Target: glyoxalase from Nocardia mangyaensis.

Target sequence: MTDSVAPVPEGYHSITCFLAVPDGNAAIDFYTAVFGAKLLSRADLPDGQPAHAELLIGDSTLQLGMPIPDNNVRAPENWVHTSIVHYCPDVDAAIARAIAHGARSAEQPQTFVTGDRYGVVIDPFGHRWAVMTRVEDVSRDEADRRVAEWMRTQ

Starting antibody Fv, numbered sequentially along each chain: VH: QVQLVQSGAEVKKPGSSVKVSCKASGGTYRFYYFGWVRQAPGQGLEWVGSVSAYTGETNYARKFQGRVTITADKSSNIAYMELTSLRFEDTAVYYCARIEFIVDDLYDANSLSPTLVWGQGTTVTVSS VL: QSALTQPPSASGSPGQSVTISCTGTYNDVENYVSVSWYQQHAGKVPKLMIFEANKRPSGVPDRFSGSKSGNTASLTVSGLQAEDEADYYCSSLELYNVYVVFGGGTKLTVL

Predicted starting complex, target first:
Amino acid sequence: MTDSVAPVPEGYHSITCFLAVPDGNAAIDFYTAVFGAKLLSRADLPDGQPAHAELLIGDSTLQLGMPIPDNNVRAPENWVHTSIVHYCPDVDAAIARAIAHGARSAEQPQTFVTGDRYGVVIDPFGHRWAVMTRVEDVSRDEADRRVAEWMRTQ
Amino acid sequence: QVQLVQSGAEVKKPGSSVKVSCKASGGTYRFYYFGWVRQAPGQGLEWVGSVSAYTGETNYARKFQGRVTITADKSSNIAYMELTSLRFEDTAVYYCARIEFIVDDLYDANSLSPTLVWGQGTTVTVSS
Amino acid sequence: QSALTQPPSASGSPGQSVTISCTGTYNDVENYVSVSWYQQHAGKVPKLMIFEANKRPSGVPDRFSGSKSGNTASLTVSGLQAEDEADYYCSSLELYNVYVVFGGGTKLTVL
């Protein structure tokens, strides 16, 4: 046990995102201020920008760095193909801080019938964040029932 | 600590344009907003619009839509406000401001506390 | 569209207290997150006196106080002094548009 290597290290999960950003130092500052990110490690390019940085947000790690064009890893420009879902204790506070620090609101926080309060921002680097807080525990069957009823009234 | 220094007074003719600058110094955080507020003689404070210092995204008050352009230069920390098709009623002091945020608690929306730090003002006089 | 309504004038004698009201438009959350009060002497830059409805920045005398009840914020100036004669503005922030709304201003006269 003590001599074996854990394939998924303690404190990590099977999926970890790497975000290409146009300004890695600015991104670390933003995610620290908005999501309470804690910098775990970084490896810098000669100009002092991170080639790779690892942040802890809640119970999960997030990686980011300057774009890697040769490997088709670029910062978002117009459209995004990925939305990052972040569950947090208070979505209203997180969205408010995101906007205060330069993010653009795409959807203001609202509570859906499934028990999630949900808002969306586009951060200053072009990434889409769907920020959520579970405000009511609803079983899957009850959630499905509520969605069906909601759809009938739309 | 944060200081905003604006360009000097301007005298303009009706129909012309004015461009006022505002340089921010003394702050270390890059994610803030410039705002512009005007005050005509004997009148109250009137919001013109804002620009993100980092992204350059703008929001204009409806009254000024179509006549105002607000920009920010991220590298120099200078914001600009240009007002076109000047009229006599555009005679006013134009203030730039920086929206400051005080965050007491990361996960409490009520702890977000925005305040304005004001520049010294730029007098724009529109006369024939 | 949000609006903040203040009385156009207020007055009091030295040593007395004066309260200036600021009534806003209601919305579906906490209406205005950060009601602030600014003092402006003639020809001068506005100065922050109260933020977050009831907090004083460093250097502002404690005779200036703020409160909020429902859709109305109030600035109270106790122990009035001659230098308190100024225009007073309430303001709030519409967060999602980064849009500052000002009240119309109240001219405080010290009699």
């Amino acid at each position: 046990m003590t001599d074996s290597v854990a394939p998924v290290p303690e404190g990590y999960h099977s999926i970890t995102c790497f975000l290409a950003v146009p300004d890695g130092n600015a991104a670390i500052d933003f995610y620290t201020a908005v999501f309470g990110a804690k910098l775990l490690s970084r490896a810098d390019l000669p100009d002092g920008q991170p080639a790779h940085a690892e942040l802890l947000i809640g119970d999960s790690t997030l990686q980011l760095g300057m774009p890697i064009p040769d490997n088709n890893v670029r910062a978002p420009e117009n459209w995004v193909h990925t939305s990052i879902v972040h569950y947090c204790p208070d979505v209203d506070a997180a969205i408010a801080r995101a906007i205060a620090h330069g993010a653009r609101s795409a959807e203001q926080p609202q509570t859906f019938v499934t028990g999630d309060r949900y808002g969306v921002v586009i951060d200053p680097f072009g990434h889409r964040w769907a920020v959520m807080t579970r405000v009511e525990d609803v079983s899957r069957d009850e959630a499905d029932r509520r969605v069906a009823e909601w759809m009938r009234t739309q | 600590q944060v200081q905003l220094v604006q360009s000097g007074a301007e005298v303009k003719k009706p129909g012309s344009s004015v461009k006022v600058s505002c340089k921010a110094s003394g702050g270390t955080y890059r994610f803030y907003y410039f705002g512009w507020v005007r005050q005509a003689p004997g009148q109250g404070l009137e919001w013109v619009g804002s620009v993100s210092a980092y992204t350059g995204e703008t929001n204009y008050a409806r009254k000024f839509q179509g006549r105002v352009t607000i920009t920010a230069d991220k590298s120099s920390n200078i914001a600009y406000m240009e007002l076109t098709s000047l009229r006599f009623e555009d005679t006013a002091v134009y203030y730039c401001a920086r929206i400051e945020f005080i965050v007491d608690d990361l996960y409490d929306a009520n702890s977000l506390s925005p305040t304005l730090v004001w520049g010294q003002g730029t007098t724009v006089t529109v006369s024939s | 569209q949000s609006a903040l309504t203040q009385p156009p004038s207020a007055s009091g004698s030295p040593g007395q207290s004066v309260t200036i009201s600021c009534t806003g438009t209601y919305n579906d959350v906490e209406n205005y997150v950060s009601v602030s009060w600014y003092q402006q002497h003639a020809g001068k830059v506005p100065k922050l006196m109260i933020f977050e409805a009831n907090k004083r920045p460093s250097g502002v005398p404690d005779r200036f106080s703020g409160s909020k009840s429902g859709n109305t914020a109030s600035l109270t100036v106790s122990g009035l002094q001659a230098e308190d004669e100024a225009d007073y503005y309430c303001s709030s922030l519409e967060l999602y548009n980064v849009y500052v709304v000002f009240g119309g201003g109240t001219k405080l006269t010290v009699l």

All structures and binding outcomes described here are computational predictions, not measurements.

## Design 1

Relative to the starting reference, VH R30S with VL L95W makes the predicted interaction much weaker, leaving no reliable binding pose. In the reference, VH R30 in CDR-H1 forms salt bridges with target D23 and D29, and VL L95 in CDR-L3 rests against target A96 and I99. Serine cannot pair charges and tryptophan may crowd the helix, so either could be responsible.

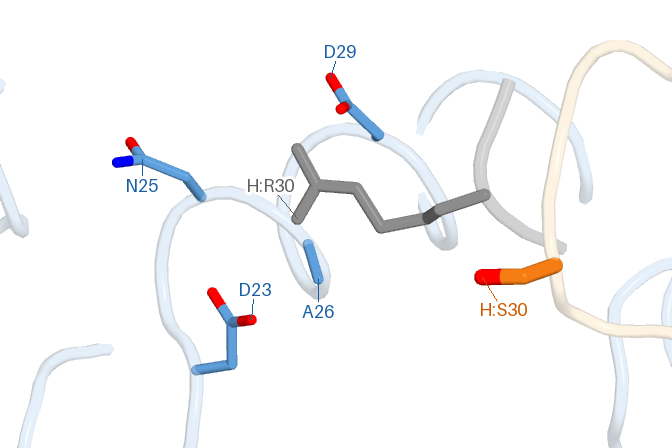
VH R30S near target D23, A26 and D29, with the old side chain gray, the new one orange and target residues blue. In every panel, a dashed line is a polar contact in that particular model; only those that persist from model to model count as bonds in the text.

## Design 2

VH F31K with VH L112Q is flagged for a large predicted affinity loss, with no dependable complex. VH F31 occupies a mostly nonpolar patch formed by target A26, F30, H101, P124 and F125, while VH L112 in CDR-H3 covers target A96 and A100. Both substitutions bring polar groups to surfaces that probably prefer hydrocarbon.

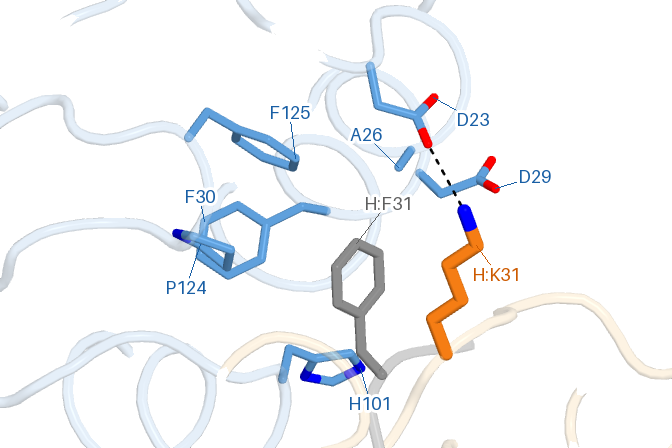
VH F31K with target A26, F30, H101, P124 and F125.

## Design 3

According to the prediction, the VH F31S/Y54R variant binds much worse than the reference and has no well-defined pose. VH Y54 in CDR-H2 shares target A26, P124 and F125 with VH F31. Replacing both rings with a small hydroxyl and a charge plausibly strips this patch of its nonpolar cover.

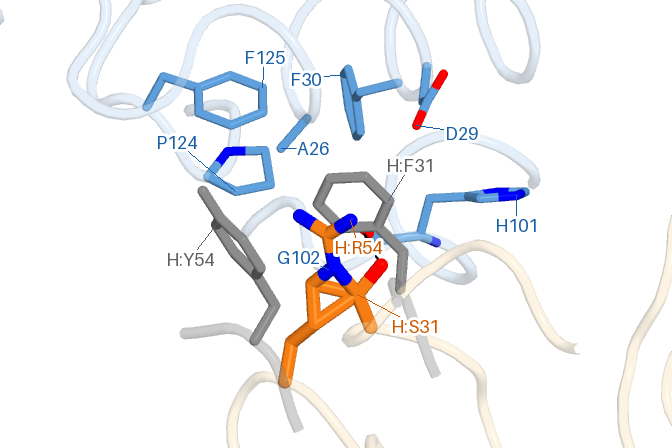
VH F31S and Y54R around target A26, F30, P124 and F125.

## Design 4

VH Y33K with VH D108E is a large predicted loss for binding, and the model cannot place the antibody reliably. VH Y33 hydrogen-bonds to the target I99 backbone and lies against target A100 and G102, at the end of a helix. VH D108 has no persistent contact, so losing the tyrosine is the likelier, though unisolated, cause.

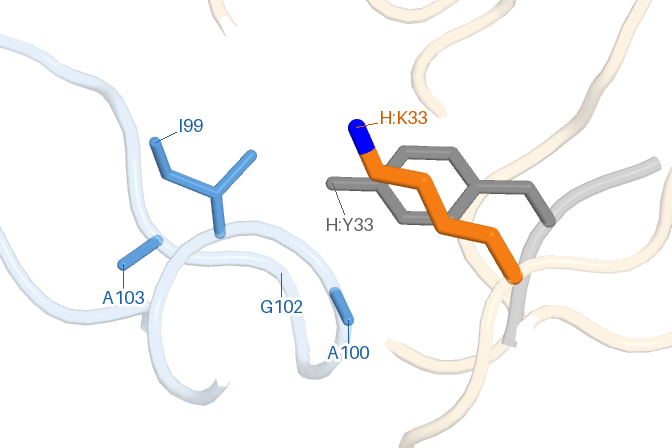
VH Y33K beside target I99, A100 and G102.

## Design 5

VH Y29P with VH E57D greatly weakens the modelled interaction, and no credible pose emerges. In the reference, VH Y29 packs against and hydrogen-bonds to target H101, and VH E57 forms a salt bridge with target R104. These contacts need not explain the result, since proline also restricts the backbone and could distort CDR-H1.

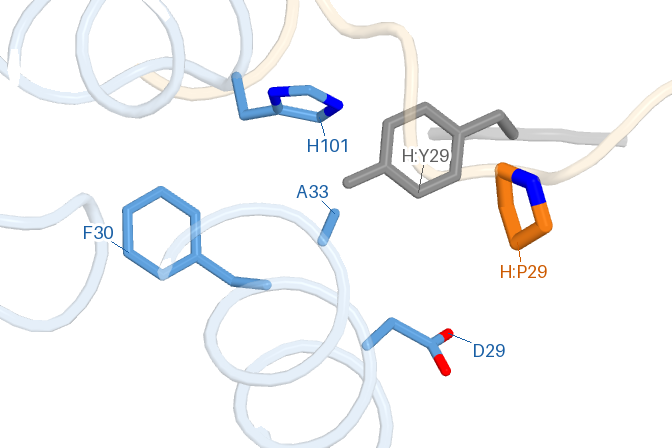
VH Y29P near target A33 and H101.

## Design 6

VH T55I with VL L95F draws a flag for a large drop in predicted affinity, with the binding mode unresolved. VH T55 touches target P124, and VL L95 meets target A96 and I99. Both replacements are hydrophobic but larger, suggesting limited room. As in design 1, an aromatic residue at VL 95 accompanies the loss.

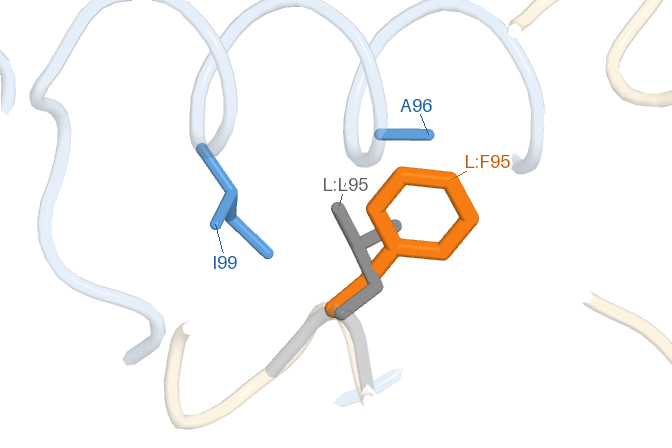
VL L95F against target A96 and I99.

## Design 7

The VH E57D/T58P variant is predicted to bind better than the reference and replaces it. The shorter VH D57 gives up the salt bridge to target R104, and VH 58 makes no lasting contact as either residue. VH R30 also loses target D23, and VH Y107 loses target C88. The contacts do not explain the gain, though proline may stiffen CDR-H2. Because E57D is tolerated here, Y29P becomes the main suspect in design 5.

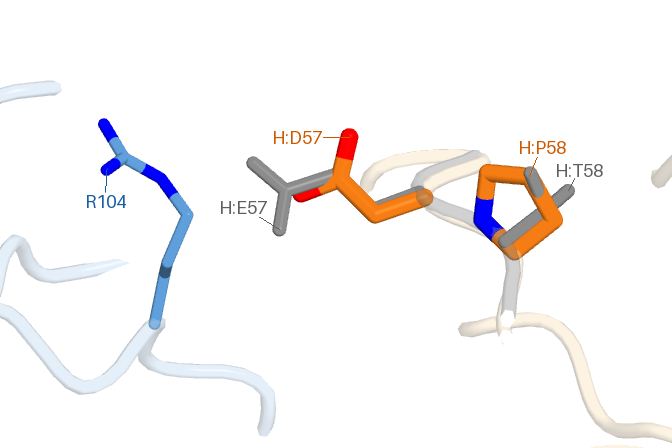
VH E57D and T58P with target R104.

## Design 8

The combination of VH L106F, VH Y107D and VL E30K is roughly binding-neutral in the prediction and is not retained. VH F106 keeps the leucine's packing on target R97 and adds a backbone hydrogen bond to it, while VH R30 regains target D23. However, VH D107 trades packing on target P89 for glancing contacts, and VL 30, formerly brushing target Q108, now puts a positive charge near target R117. Opposing effects may cancel.

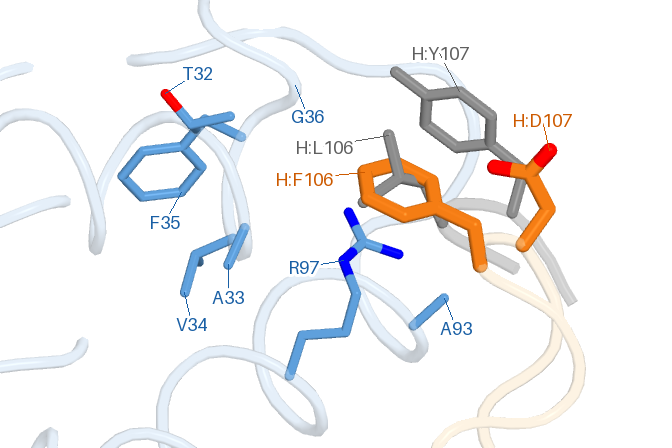
VH L106F and Y107D near target G36, A93 and R97.

## Design 9

Compared with design 7, VH F31I with VH T55S makes the predicted interaction far weaker, without a trustworthy pose. Isoleucine is hydrophobic but lacks the flat ring that spans target F30, H101 and F125, so shape may matter at VH 31. Serine also removes a methyl group from the residue touching target P124, which could contribute.

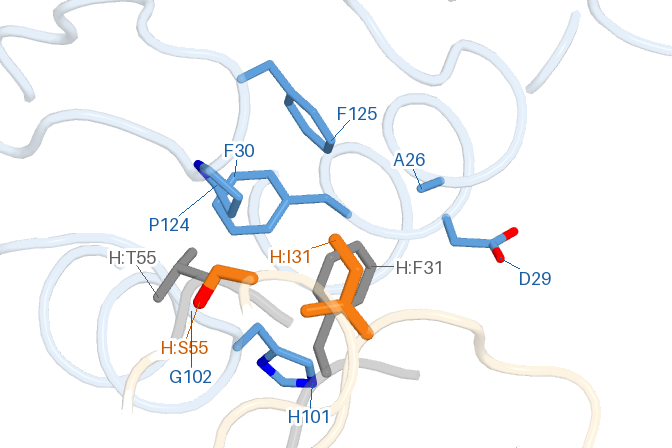
VH F31I and T55S among target F30, H101, P124 and F125.

## Design 10

VH F101L with VL Y96L is flagged for a loss of predicted affinity, although a pose persists. VH 101 contacts target A100 as either residue. In contrast, VL Y96 reaches target I99, S105, Q108 and P109, of which leucine keeps only Q108. The reduced CDR-L3 coverage is the likelier explanation.

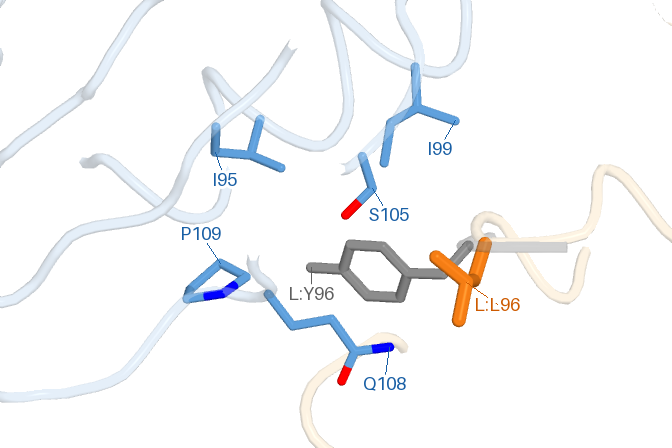
VL Y96L beside target I99, S105, Q108 and P109.

## Design 11

The model has the VH L106F/VL V33L variant binding better than design 7, making it the reference. Where leucine packed only against target R97, VH F106 also reaches target G36 and hydrogen-bonds to R97 through the backbone. A flat ring plausibly suits the surface left open by glycine. VL 33 has no stable contact before or after, though an indirect contribution remains possible.

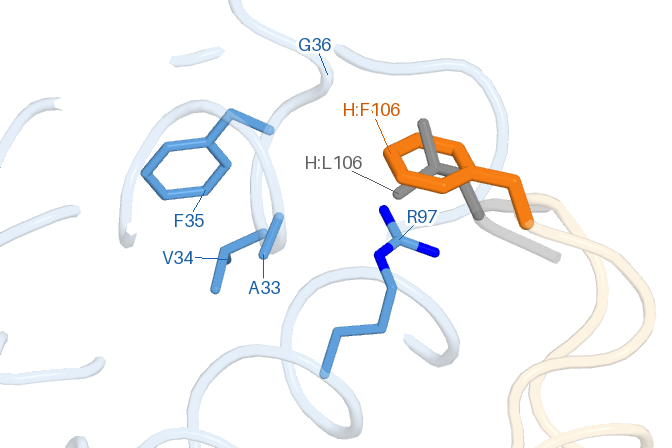
VH L106F with target G36 and R97.

## Design 12

Together, VH F31I, F101Q and F106Y are a large computed loss for binding and yield no convincing complex. Isoleucine again removes the CDR-H1 ring, glutamine puts an amide where phenylalanine covered target A100, and tyrosine adds a hydroxyl to the ring near target G36 and R97. The recurrence of F31I implicates it without excluding the others.

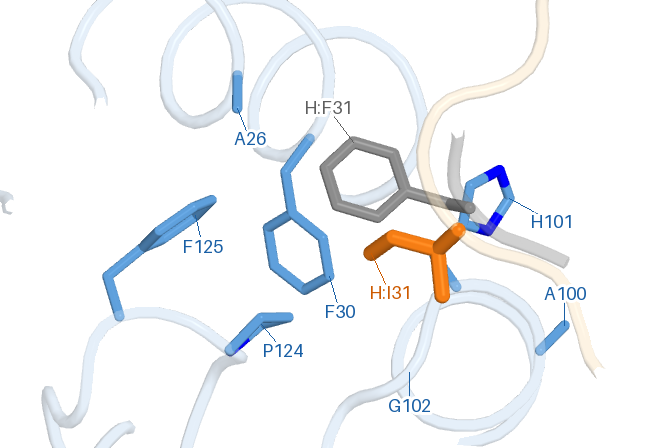
VH F31I, laid onto the earlier design's pose, with target F30, H101 and F125.

## Design 13

Relative to design 11, VH D108G, VH L112M and VL V98S sharply weaken the predicted interaction, leaving the pose uncertain. VH L112 packs against target A96 and A100, whereas VH D108 only grazes target D90 and A93, and VL V98 grazes target I99. Methionine may fit the helix less well, or glycine may loosen CDR-H3.

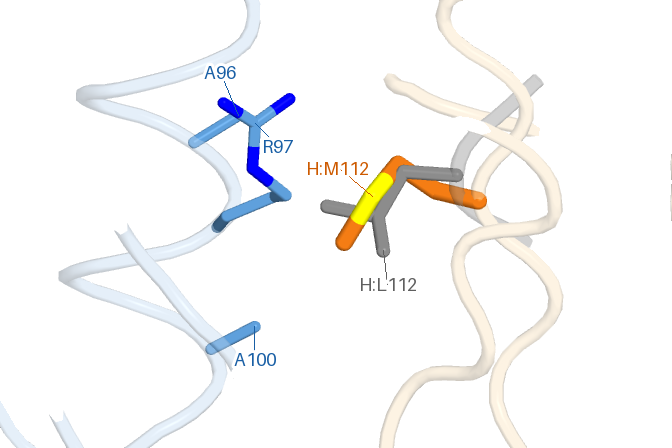
VH L112M near target A96 and A100.

## Design 14

VH Y33M with VH F106H is flagged for a large predicted affinity loss, with no settled binding mode. Methionine cannot reproduce the tyrosine's hydrogen bond to the target I99 backbone, and histidine offers a smaller, more polar ring to target G36 and R97. Together with design 4, this suggests that VH Y33 matters.

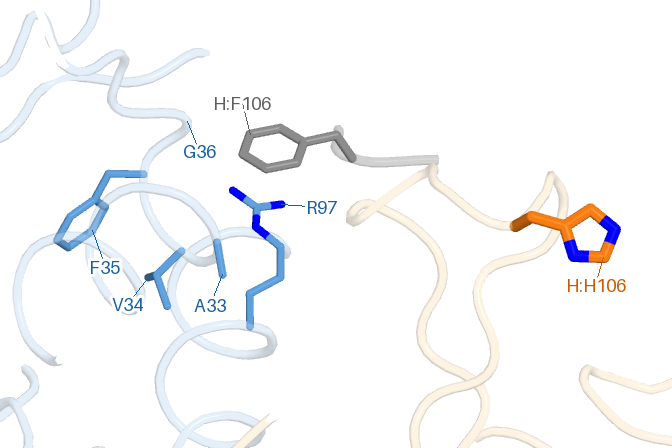
VH F106H, laid onto the earlier design's pose, with target G36 and R97.

## Design 15

The VH Y29S/S52A/V103I variant is predicted to bind better than design 11 and becomes the reference. VH S29 abandons the tyrosine's contacts with target H101, which therefore appear dispensable, and VH 52 only skims target G102 as either residue. The longer VH I103 packs against target R97, which valine merely brushed, and the VH R30 salt bridge to target D23 returns. These additions may outweigh the loss, but no substitution is isolated.

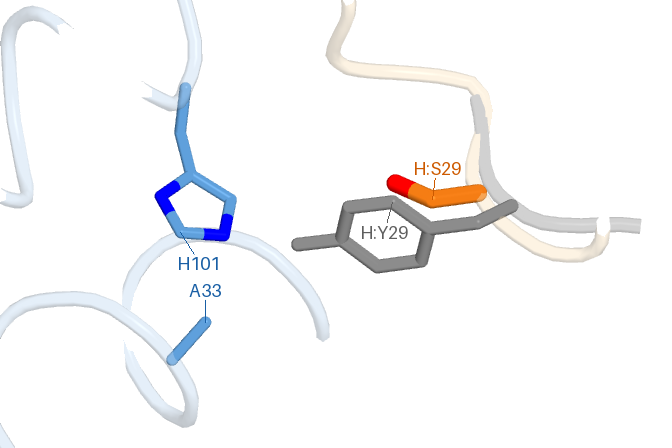
VH Y29S near target A33 and H101.

## Final design and target preferences

Design 15 is the best overall, with a confidently modelled interface and much stronger predicted binding than the start. It carries VH Y29S, S52A, E57D, T58P, V103I and L106F, plus VL V33L.

Final sequences: VH: QVQLVQSGAEVKKPGSSVKVSCKASGGTSRFYYFGWVRQAPGQGLEWVGSVAAYTGDPNYARKFQGRVTITADKSSNIAYMELTSLRFEDTAVYYCARIEFIIDDFYDANSLSPTLVWGQGTTVTVSS VL: QSALTQPPSASGSPGQSVTISCTGTYNDVENYLSVSWYQQHAGKVPKLMIFEANKRPSGVPDRFSGSKSGNTASLTVSGLQAEDEADYYCSSLELYNVYVVFGGGTKLTVL

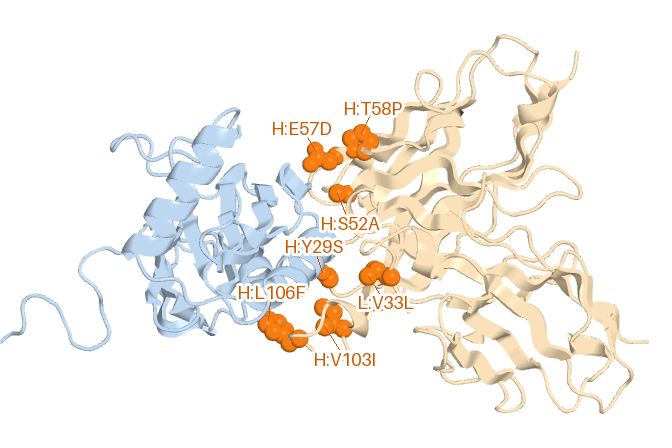
The final complex, with the target pale blue, the binder pale orange and side chains differing from the start as orange spheres.

The predictions favor aromatic VH F31 and Y54 over the patch around target A26, P124 and F125, bordered by VH T55 and by a positive VH R30 paired with target D23 and D29. Along the helix bearing target A96 to A100, they favor leucines at VH 112 and VL 95, phenylalanine at VH 101, and VH Y33 hydrogen-bonded to the target I99 backbone. Target R97 suits nonpolar packing from VH I103 and F106, and VL Y96 provides the reach to target S105, Q108 and P109.

The predictions disfavor replacing the rings at VH 31, VH 33 or VL 96, enlarging VL 95, and placing proline at VH 29, whereas the VH 57 salt bridge to target R104 appears expendable. Because every design combines substitutions, these preferences remain inferences.